# Side-chain replacements in a minibinder against a low molecular weight protein tyrosine phosphatase

The target is a low molecular weight protein tyrosine phosphatase from Verrucomicrobiota, and the binder is a 90-residue minibinder.

Target sequence: MKKILFLCMGNICRSPAGHCVFQHLVDEAGLSNQFEIESAGTIGFHVGSLPDSRMQQSMRARNIPIIGRSRQLKAADLEDYDLILAMDRDNLADARALDSTGKLKHKVELFCDYCTAHNESEVPDPYYGGDRGFEHVLDLIEDGCANLLKKLSSQ

Starting binder sequence: QRSYLEKLYEQQLEAFKKIVDYLTKGNIEDREQAKELLKEFKSAKGASVEEQQRIWRKIRRFFKMLLYAREEEGLDTEELKERFSQLESY

Backbone model:
């Protein structure tokens, strides 16, 4: 069982997309019993909310099921999860700041390190943009999640 | 250079305190998240400039989210926009 957590700031756009896409890929591959997948935000502004309606629209158009509600990242998550995938460098630093021991920083990685079809080093925040921003985020997420699954299923 | 960065942090802190007071006085439902961020920023006194700047970026993004959410609900944002504009000068 591999426990995977997707992390952004608000947990309504980028990290829900990571969660939904990766769960979908895992389910389609018949690997659902090998993964436990969640997402969280570095702030609790949206706690309890579904993903942003614009992100939901883009995911539905690609036949990706919508799951999960926003929650805030907590220090226990660094102990509980095997891998935390940060959407940008600020998310990475925020997660690592919760590690009082200094021994869990390796569990937090940049999501875009798994992307091979794109040159971006971070998943941009689409919250303030138009529809194209949400499609671009989803393109990055699908690229990284496909490679993530390939890597983790070969272990 | 150190004196400048210490003054910048104190100016940022004072500006943010005023905004949290505004949110609290108006019973704005997001005031609890603002209070958490204020606590985090206060705890960064004496921390590295990098840590202070990271938390400040989180505070700025919070206000952008707050402004957007209030505009989506048709709520008045004029005073909050003015206060946020002042934060962007730091």
């Amino acid at each position: 069982m591999k426990k995977i957590l997707f992390l952004c700031m608000g947990n309504i756009c980028r990290s829900p997309a990571g969660h939904c896409v990766f769960q979908h890929l895992v389910d389609e591959a018949g690997l659902s019993n090998q993964f436990e997948i969640e997402s969280a935000g570095t702030i609790g502004f949206h706690v309890g909310s579904l993903p942003d309606s614009r992100m939901q629209q883009s995911m539905r158009a690609r036949n990706i099921p919508i799951i999960g509600r926003s929650r805030q990242l907590k220090a226990a998550d660094l102990e509980d999860y095997d891998l935390i995938l940060a959407m940008d460098r600020d998310n990475l630093a925020d997660a690592r700041a919760l590690d009082s021991t200094g021994k869990l920083k390796h569990k937090v990685e940049l999501f875009c390190d798994y992307c091979t079809a794109h040159n971006e080093s971070e998943v941009p925040d689409p919250y303030y943009g138009g529809d194209r921003g949400f499609e671009h985020v989803l393109d990055l997420i699908e690229d990284g999640c496909a490679n993530l699954l390939k890597k983790l299923s070969s272990q | 250079q150190r004196s400048y960065l210490e003054k910048l942090y104190e100016q940022q802190l004072e500006a943010f305190k005023k905004i949290v007071d505004y949110l609290t006085k108006g019973n704005i439902e997001d005031r609890e998240q603002a209070k958490e961020l204020l606590k985090e920023f206060k705890s960064a006194k004496g921390a590295s400039v990098e840590e202070q700047q990271r938390i400040w970026r989180k505070i700025r993004r919070f206000f952008k989210m707050l402004l957007y959410a209030r505009e989506e609900e048709g709520l008045d944002t004029e005073e909050l926009k003015e206060r946020f504009s002042q934060l962007e000068s730091y």

The site on the target combines loop residues (Met9, Gly10, Thr42 to His46, Gln72, Tyr127 and Tyr128) with helical ones (Arg54, Asp90, Ala93, Asp94 and Ala97). The binder faces it with helices 2 and 3. All structures here are predicted, and every binding outcome is computed from them rather than measured.

Each candidate is made from the current lead, initially the starting design, and compared with it. Replacements are always in the binder.

## The Phe45 loop and its surroundings

The first candidate is Q33N+R54S. Gln33, on helix 2, lies against target Gly44 and Phe45 and hydrogen-bonds to the Gly44 backbone. Binder Arg54, on helix 3, rests on target Asp90, Ala93 and Asp94, forming a salt bridge with Asp94. The pair greatly weakens predicted binding, and no reliable complex emerges. Serine has neither the reach nor the charge for that salt bridge, a plausible cause, although Asn33 may share the blame.

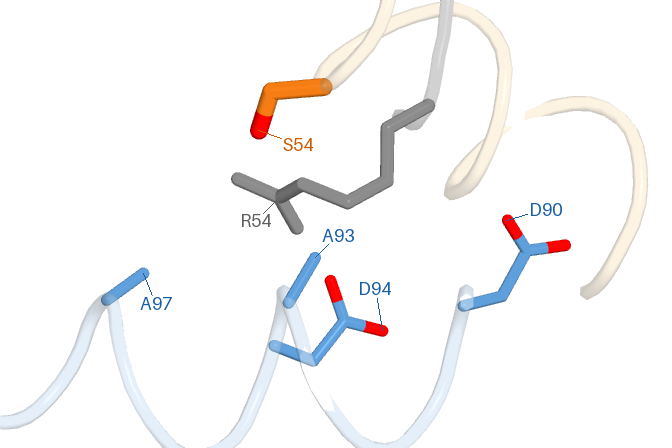
R54S beside target Asp90, Ala93, Asp94 and Ala97, with the old side chain gray, the new one orange and target residues blue. Here and below, any dashes link polar atoms that lie close in one sampled model; only those that persist from model to model count as bonds in the text.

E40D+F62H+Y68E alters Glu40, which sits near the like-charged target Asp94; Phe62, which contacts target Phe45; and Tyr68, which lies against target Tyr127 and Arg54 and hydrogen-bonds to the latter. This variant is predicted to engage the target far less strongly than the current lead. Its placement is uncertain, but making two aromatic positions more polar may cost hydrophobic contact.

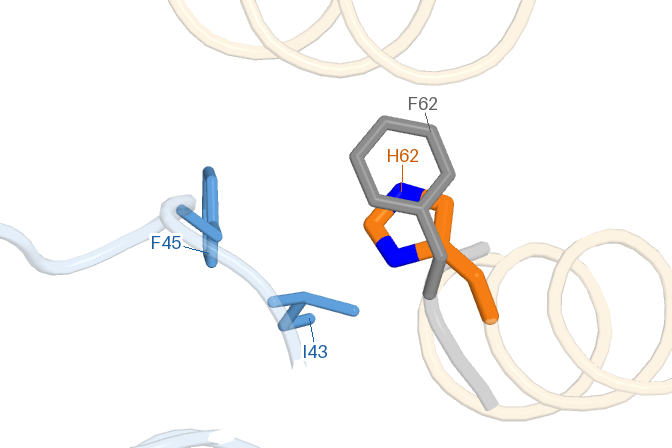
F62H with target Ile43 and Phe45.

F62M+Y68W changes the same two aromatic residues, which face target Phe45 and the Arg54 and Tyr127 pair, respectively. The combination appears detrimental to predicted binding, and the model cannot dock it convincingly. Both new side chains are hydrophobic, so shape may matter too: methionine lacks a flat ring, and tryptophan needs more room.

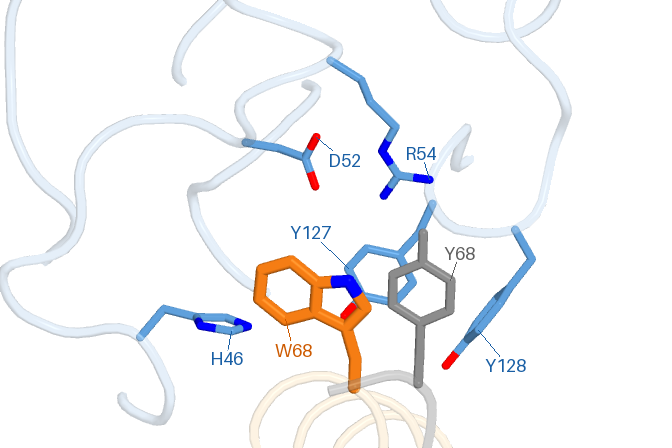
Y68W among target His46, Arg54, Tyr127 and Tyr128.

Q33T replaces the glutamine that touches target Phe45 and hydrogen-bonds to the Gly44 backbone. Against the current lead, predicted binding is much stronger, and Q33T is carried forward. Thr33 gives up Gly44 but still meets Phe45. A short, branched side chain with a methyl group probably fits beside the ring better than a long, flexible amide, and the hydrogen bond seems dispensable.

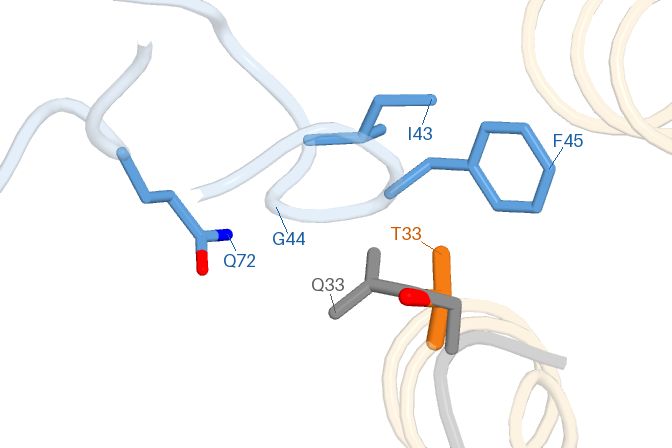
Q33T next to target Ile43, Gly44, Phe45 and Gln72.

## Gln72 and the surface around Met9

E36L+M65L changes Glu36, which grazes target Gln72, and Met65, which sits against target Met9, Phe45 and His46. The variant behaves as a compromised binder in the prediction. Leu36 finds no consistent partner. Leu65 contacts target Phe45, His46 and Tyr127 and makes a backbone hydrogen bond to Tyr128, but misses Met9. The branched leucine may fill this space less well than methionine, though its effect is not isolated.

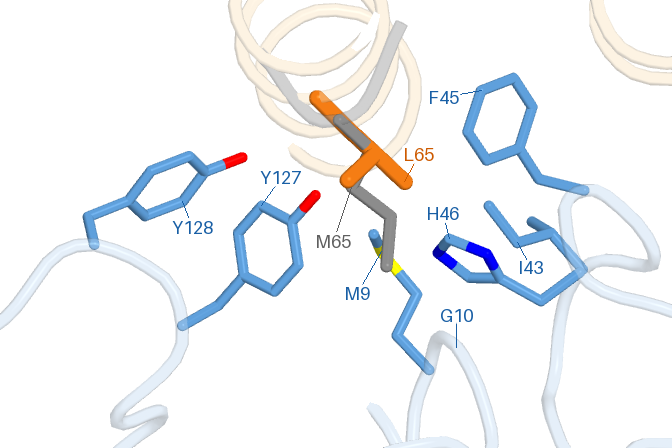
M65L surrounded by target Met9, Phe45, His46, Tyr127 and Tyr128.

E36Q+R61K again changes the glutamate at the fringe of target Gln72. It also replaces Arg61, which touches target Met9 and forms salt bridges with Asp88 and Asp90, but lies close to the positive Arg14. With this pair, the binder is predicted to hold the target more firmly, and both replacements are kept. Gln36 still only brushes Gln72. Lys61 retains Met9 and the Asp90 salt bridge, loses Asp88, and has a backbone hydrogen bond to target Tyr128. It no longer approaches Arg14, so reduced repulsion may help, as may removing the charge at position 36.

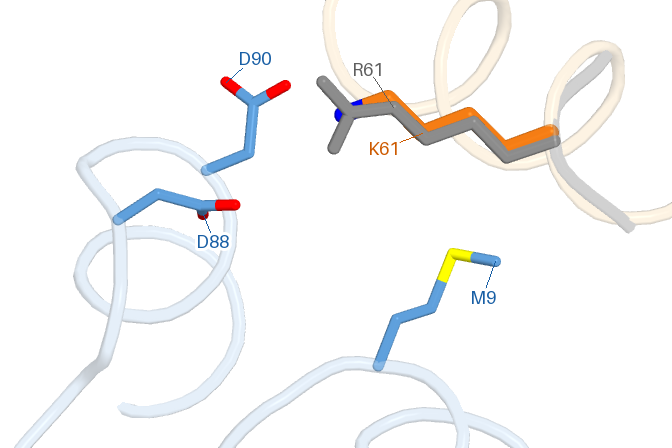
R61K with target Met9, Asp88 and Asp90.

## The acidic patch and the tyrosine loop

Q36L+R54N+R57Y replaces the glutamine near target Gln72 and two binder arginines: Arg54, paired with target Asp94, and Arg57, paired with target Asp90. The combination sharply weakens predicted binding and leaves no dependable structure. Neither asparagine nor tyrosine can form a salt bridge, so lost attraction to the acidic patch is the likeliest explanation.

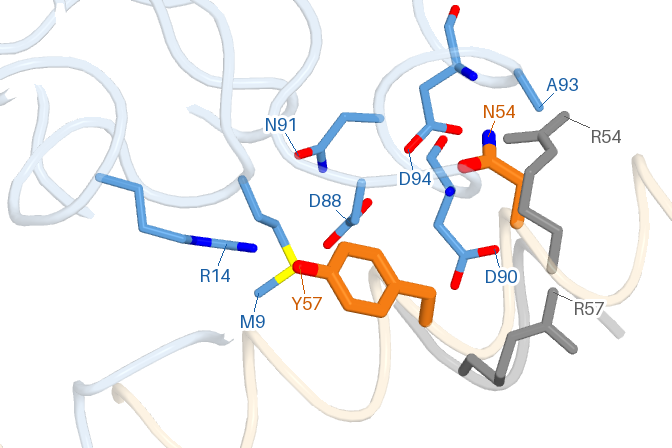
R54N and R57Y near target Asp88, Asp90, Ala93 and Asp94, with the variant laid onto the earlier design's pose.

A69D replaces a helix 3 alanine that touches target Phe45. The variant is modelled to engage the target about as strongly as the current lead and is not adopted. Asp69 hydrogen-bonds to target His46 and Tyr127, while the alanine's contact with Phe45 disappears and binder Met65 loses target Met9. These losses, together with the cost of drawing a carboxylate out of water, may offset the new bonds.

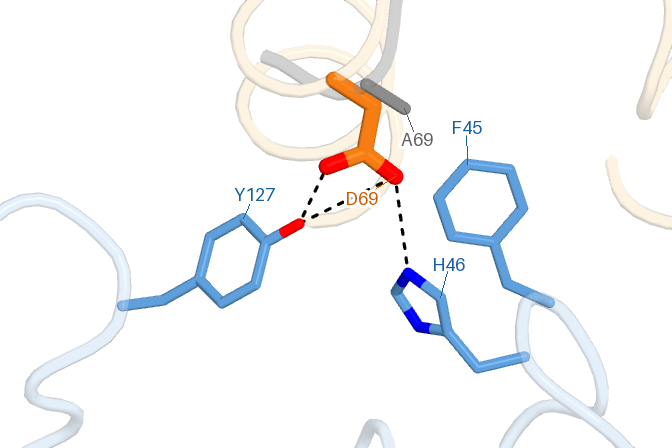
A69D with target Phe45, His46 and Tyr127.

R54S+K61L+K64Q changes binder Arg54, the partner of target Asp94; Lys61, which meets target Met9, Asp90 and Tyr128; and Lys64, which lies along target Tyr128. The set appears highly detrimental to predicted binding, with no trustworthy docking arrangement. All three replacements remove positive charge from helix 3, which probably suits the acidic patch poorly.

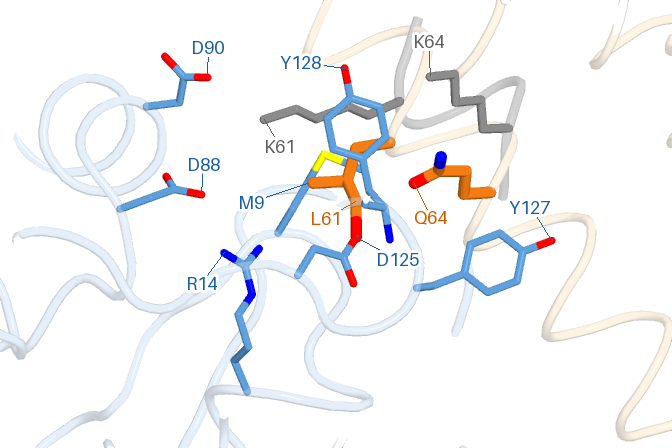
K61L and K64Q near target Met9, Asp90, Tyr127 and Tyr128.

## The rim at Gln72

Q36R replaces the glutamine that makes glancing contact with target Gln72. Relative to the current lead, predicted binding is weaker, and Gln36 stays. Arg36 touches Gln72 just as lightly, so the contacts do not explain the decline.

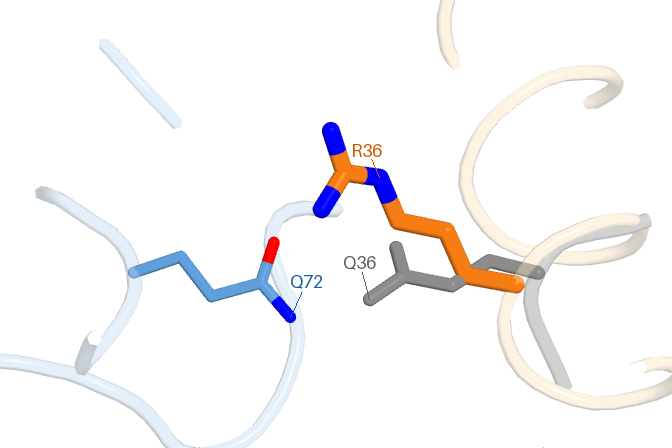
Q36R beside target Gln72.

## Along helix 3

R57L+L66N+Y68R replaces Arg57, which pairs with target Asp90; Leu66, which rests on target Phe45; and Tyr68, which rests on target Tyr127. The variant behaves as a severely compromised binder in the prediction, and its position on the target is unresolved. It removes a salt bridge, puts a polar amide by Phe45 and brings positive charge near target Arg54. Any of these could contribute.

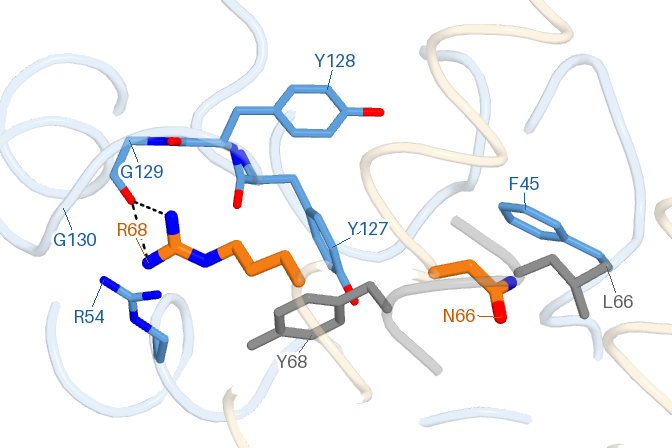
Y68R and L66N with target Phe45, Arg54, Tyr127 and Tyr128.

M65I+Y68M changes that tyrosine on target Tyr127 along with Met65, which here spans target Met9, Phe45, His46 and Tyr127 and makes a backbone hydrogen bond to Tyr128. With the pair, the binder is expected to hold the target less firmly. Met68 contacts both target tyrosines, but Ile65 keeps only Phe45 and Tyr127. Binder Thr33 and Phe62 also lose target Ile43. As with leucine, branching at position 65 may fit poorly, although Met68 could also be responsible.

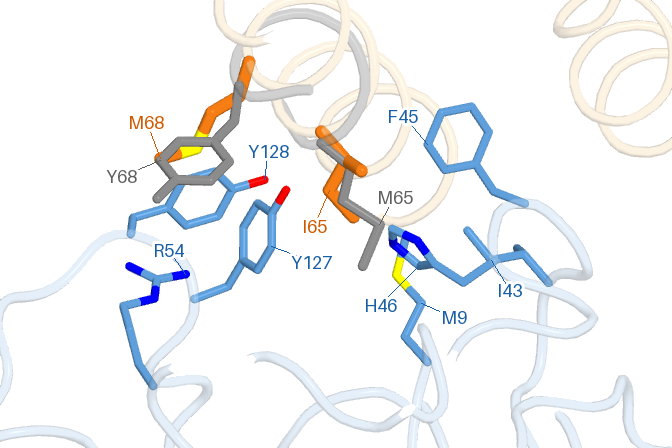
M65I and Y68M among target Met9, Ile43, Phe45, His46, Tyr127 and Tyr128.

K58Q+K64L replaces Lys58, which lies against target Met9 and Ile43 and forms a salt bridge with Asp94, and Lys64, which contacts target Tyr128. The pair markedly weakens predicted binding, and the model settles on no credible complex. Lys58 seems well matched to its surroundings, with a hydrocarbon stem for the nonpolar residues and a charged tip for the aspartate. Its loss is a likely cause but cannot be separated from that of Lys64.

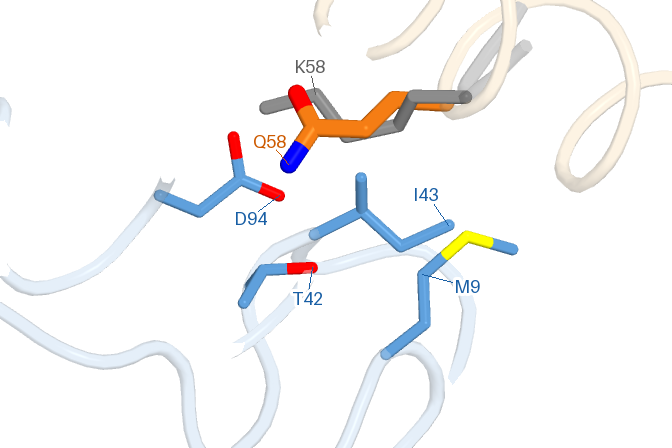
K58Q with target Met9, Thr42, Ile43 and Asp94, the variant laid onto the earlier design's pose.

E51D+L66M+A69D changes Glu51, which has no persistent target contact, and Leu66 and Ala69, which both touch target Phe45. This variant is predicted to engage the target more strongly than the current lead, and all three replacements are carried forward. Asp51 remains without a partner, Met66 stays on Phe45, and Asp69 hydrogen-bonds to target His46 and Tyr127. Binder Glu29 gains contact with Phe45 and Tyr68 with target Arg54, while Met65 loses its backbone bond to Tyr128. Since A69D alone makes little difference, the gain probably involves one or both of the other replacements. Flexible Met66 might, for example, cover Phe45 in a way that complements Asp69.

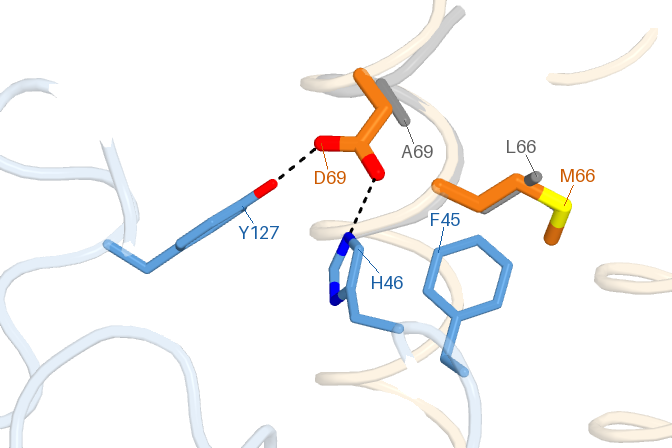
A69D and L66M with target Phe45, His46 and Tyr127.

K61N replaces a lysine that, in the current lead, touches target Met9 and makes a backbone hydrogen bond to Tyr128, but no longer pairs with Asp90. The replacement appears inconsequential for predicted binding, and Lys61 stays. Asn61 preserves both contacts. Neither needs a charge, which probably explains the tolerance.

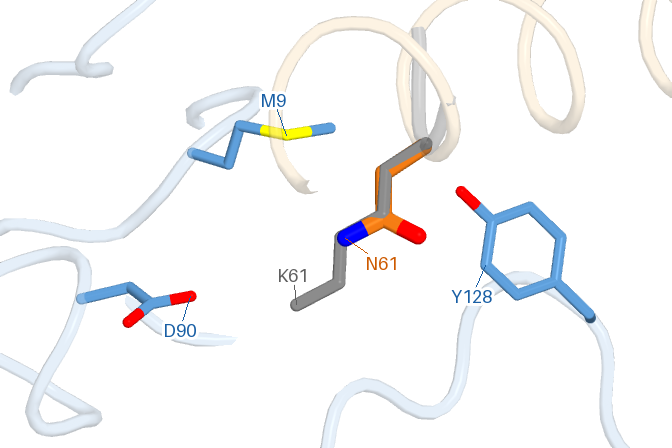
K61N with target Met9, Asp90 and Tyr128.

## The flanks at Asp94 and Tyr127

E40R reverses the charge of the helix 2 glutamate near target Asp94. Compared with the current lead, predicted binding is far weaker, so Glu40 stays. Arg40 forms no salt bridge with Asp94 and merely skims target Thr42. Binder Lys58 gains a hydrogen bond to the Thr42 backbone, but Glu29 loses target Phe45 and Thr33 loses target Ile43. The added positive charge may disturb the nearby basic residues of helix 3 and shift helix 2 away from the loop.

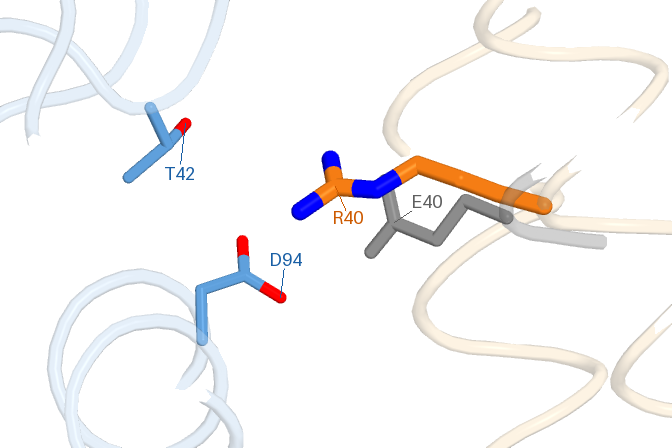
E40R with target Thr42 and Asp94.

Y68I replaces the tyrosine that lies against target Arg54 and Tyr127 and hydrogen-bonds to that arginine. In the prediction, the variant behaves as a binder roughly equivalent to the current lead, and Tyr68 is retained. Ile68 gives up Arg54 but contacts both target Tyr127 and Tyr128. Nonpolar contact with the tyrosines seems able to stand in for the ring and its hydrogen bond.

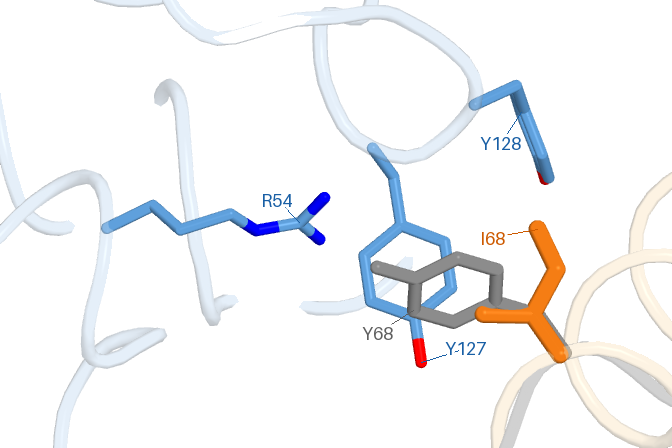
Y68I with target Arg54, Tyr127 and Tyr128.

## The resulting interface

The best design overall carries Q33T+E36Q+E51D+R61K+L66M+A69D. It is predicted to bind far better than the starting design, and its interface is modelled with confidence.

Final binder sequence: QRSYLEKLYEQQLEAFKKIVDYLTKGNIEDRETAKQLLKEFKSAKGASVEDQQRIWRKIRKFFKMMLYDREEEGLDTEELKERFSQLESY

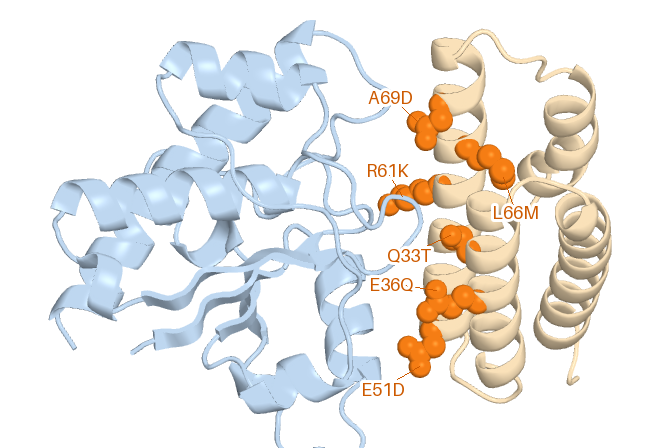
The whole final complex, with the target pale blue, the binder pale orange and side chains that differ from the start as orange spheres.

The predictions favor a largely nonpolar cover for target Ile43 and Phase-matched packing on Phe45, supplied by binder Thr33, Phe62, Met65 and Met66. Compact threonine at position 33 is the only replacement that improves predicted binding on its own. Candidates that lose the ring at 62 or put a branched residue at 65 fare worse, though always alongside other changes.

At target Asp90 and Asp94, the predictions favor long, positive side chains: binder Arg54, Arg57 and Lys58. Every candidate that replaces one of them, each time with other replacements, does far worse. The same holds for Lys64, on target Tyr128. Position 61 is more permissive, accepting lysine or asparagine. Position 68 accepts tyrosine or isoleucine against target Tyr127, and Asp69 supplies hydrogen bonds to target His46 and Tyr127 without a predicted gain by itself.

Positive charge is not favored everywhere. On helix 2, the predictions support keeping Gln36 and Glu40 and avoiding arginine at either position, even though Glu40 sits near a target aspartate.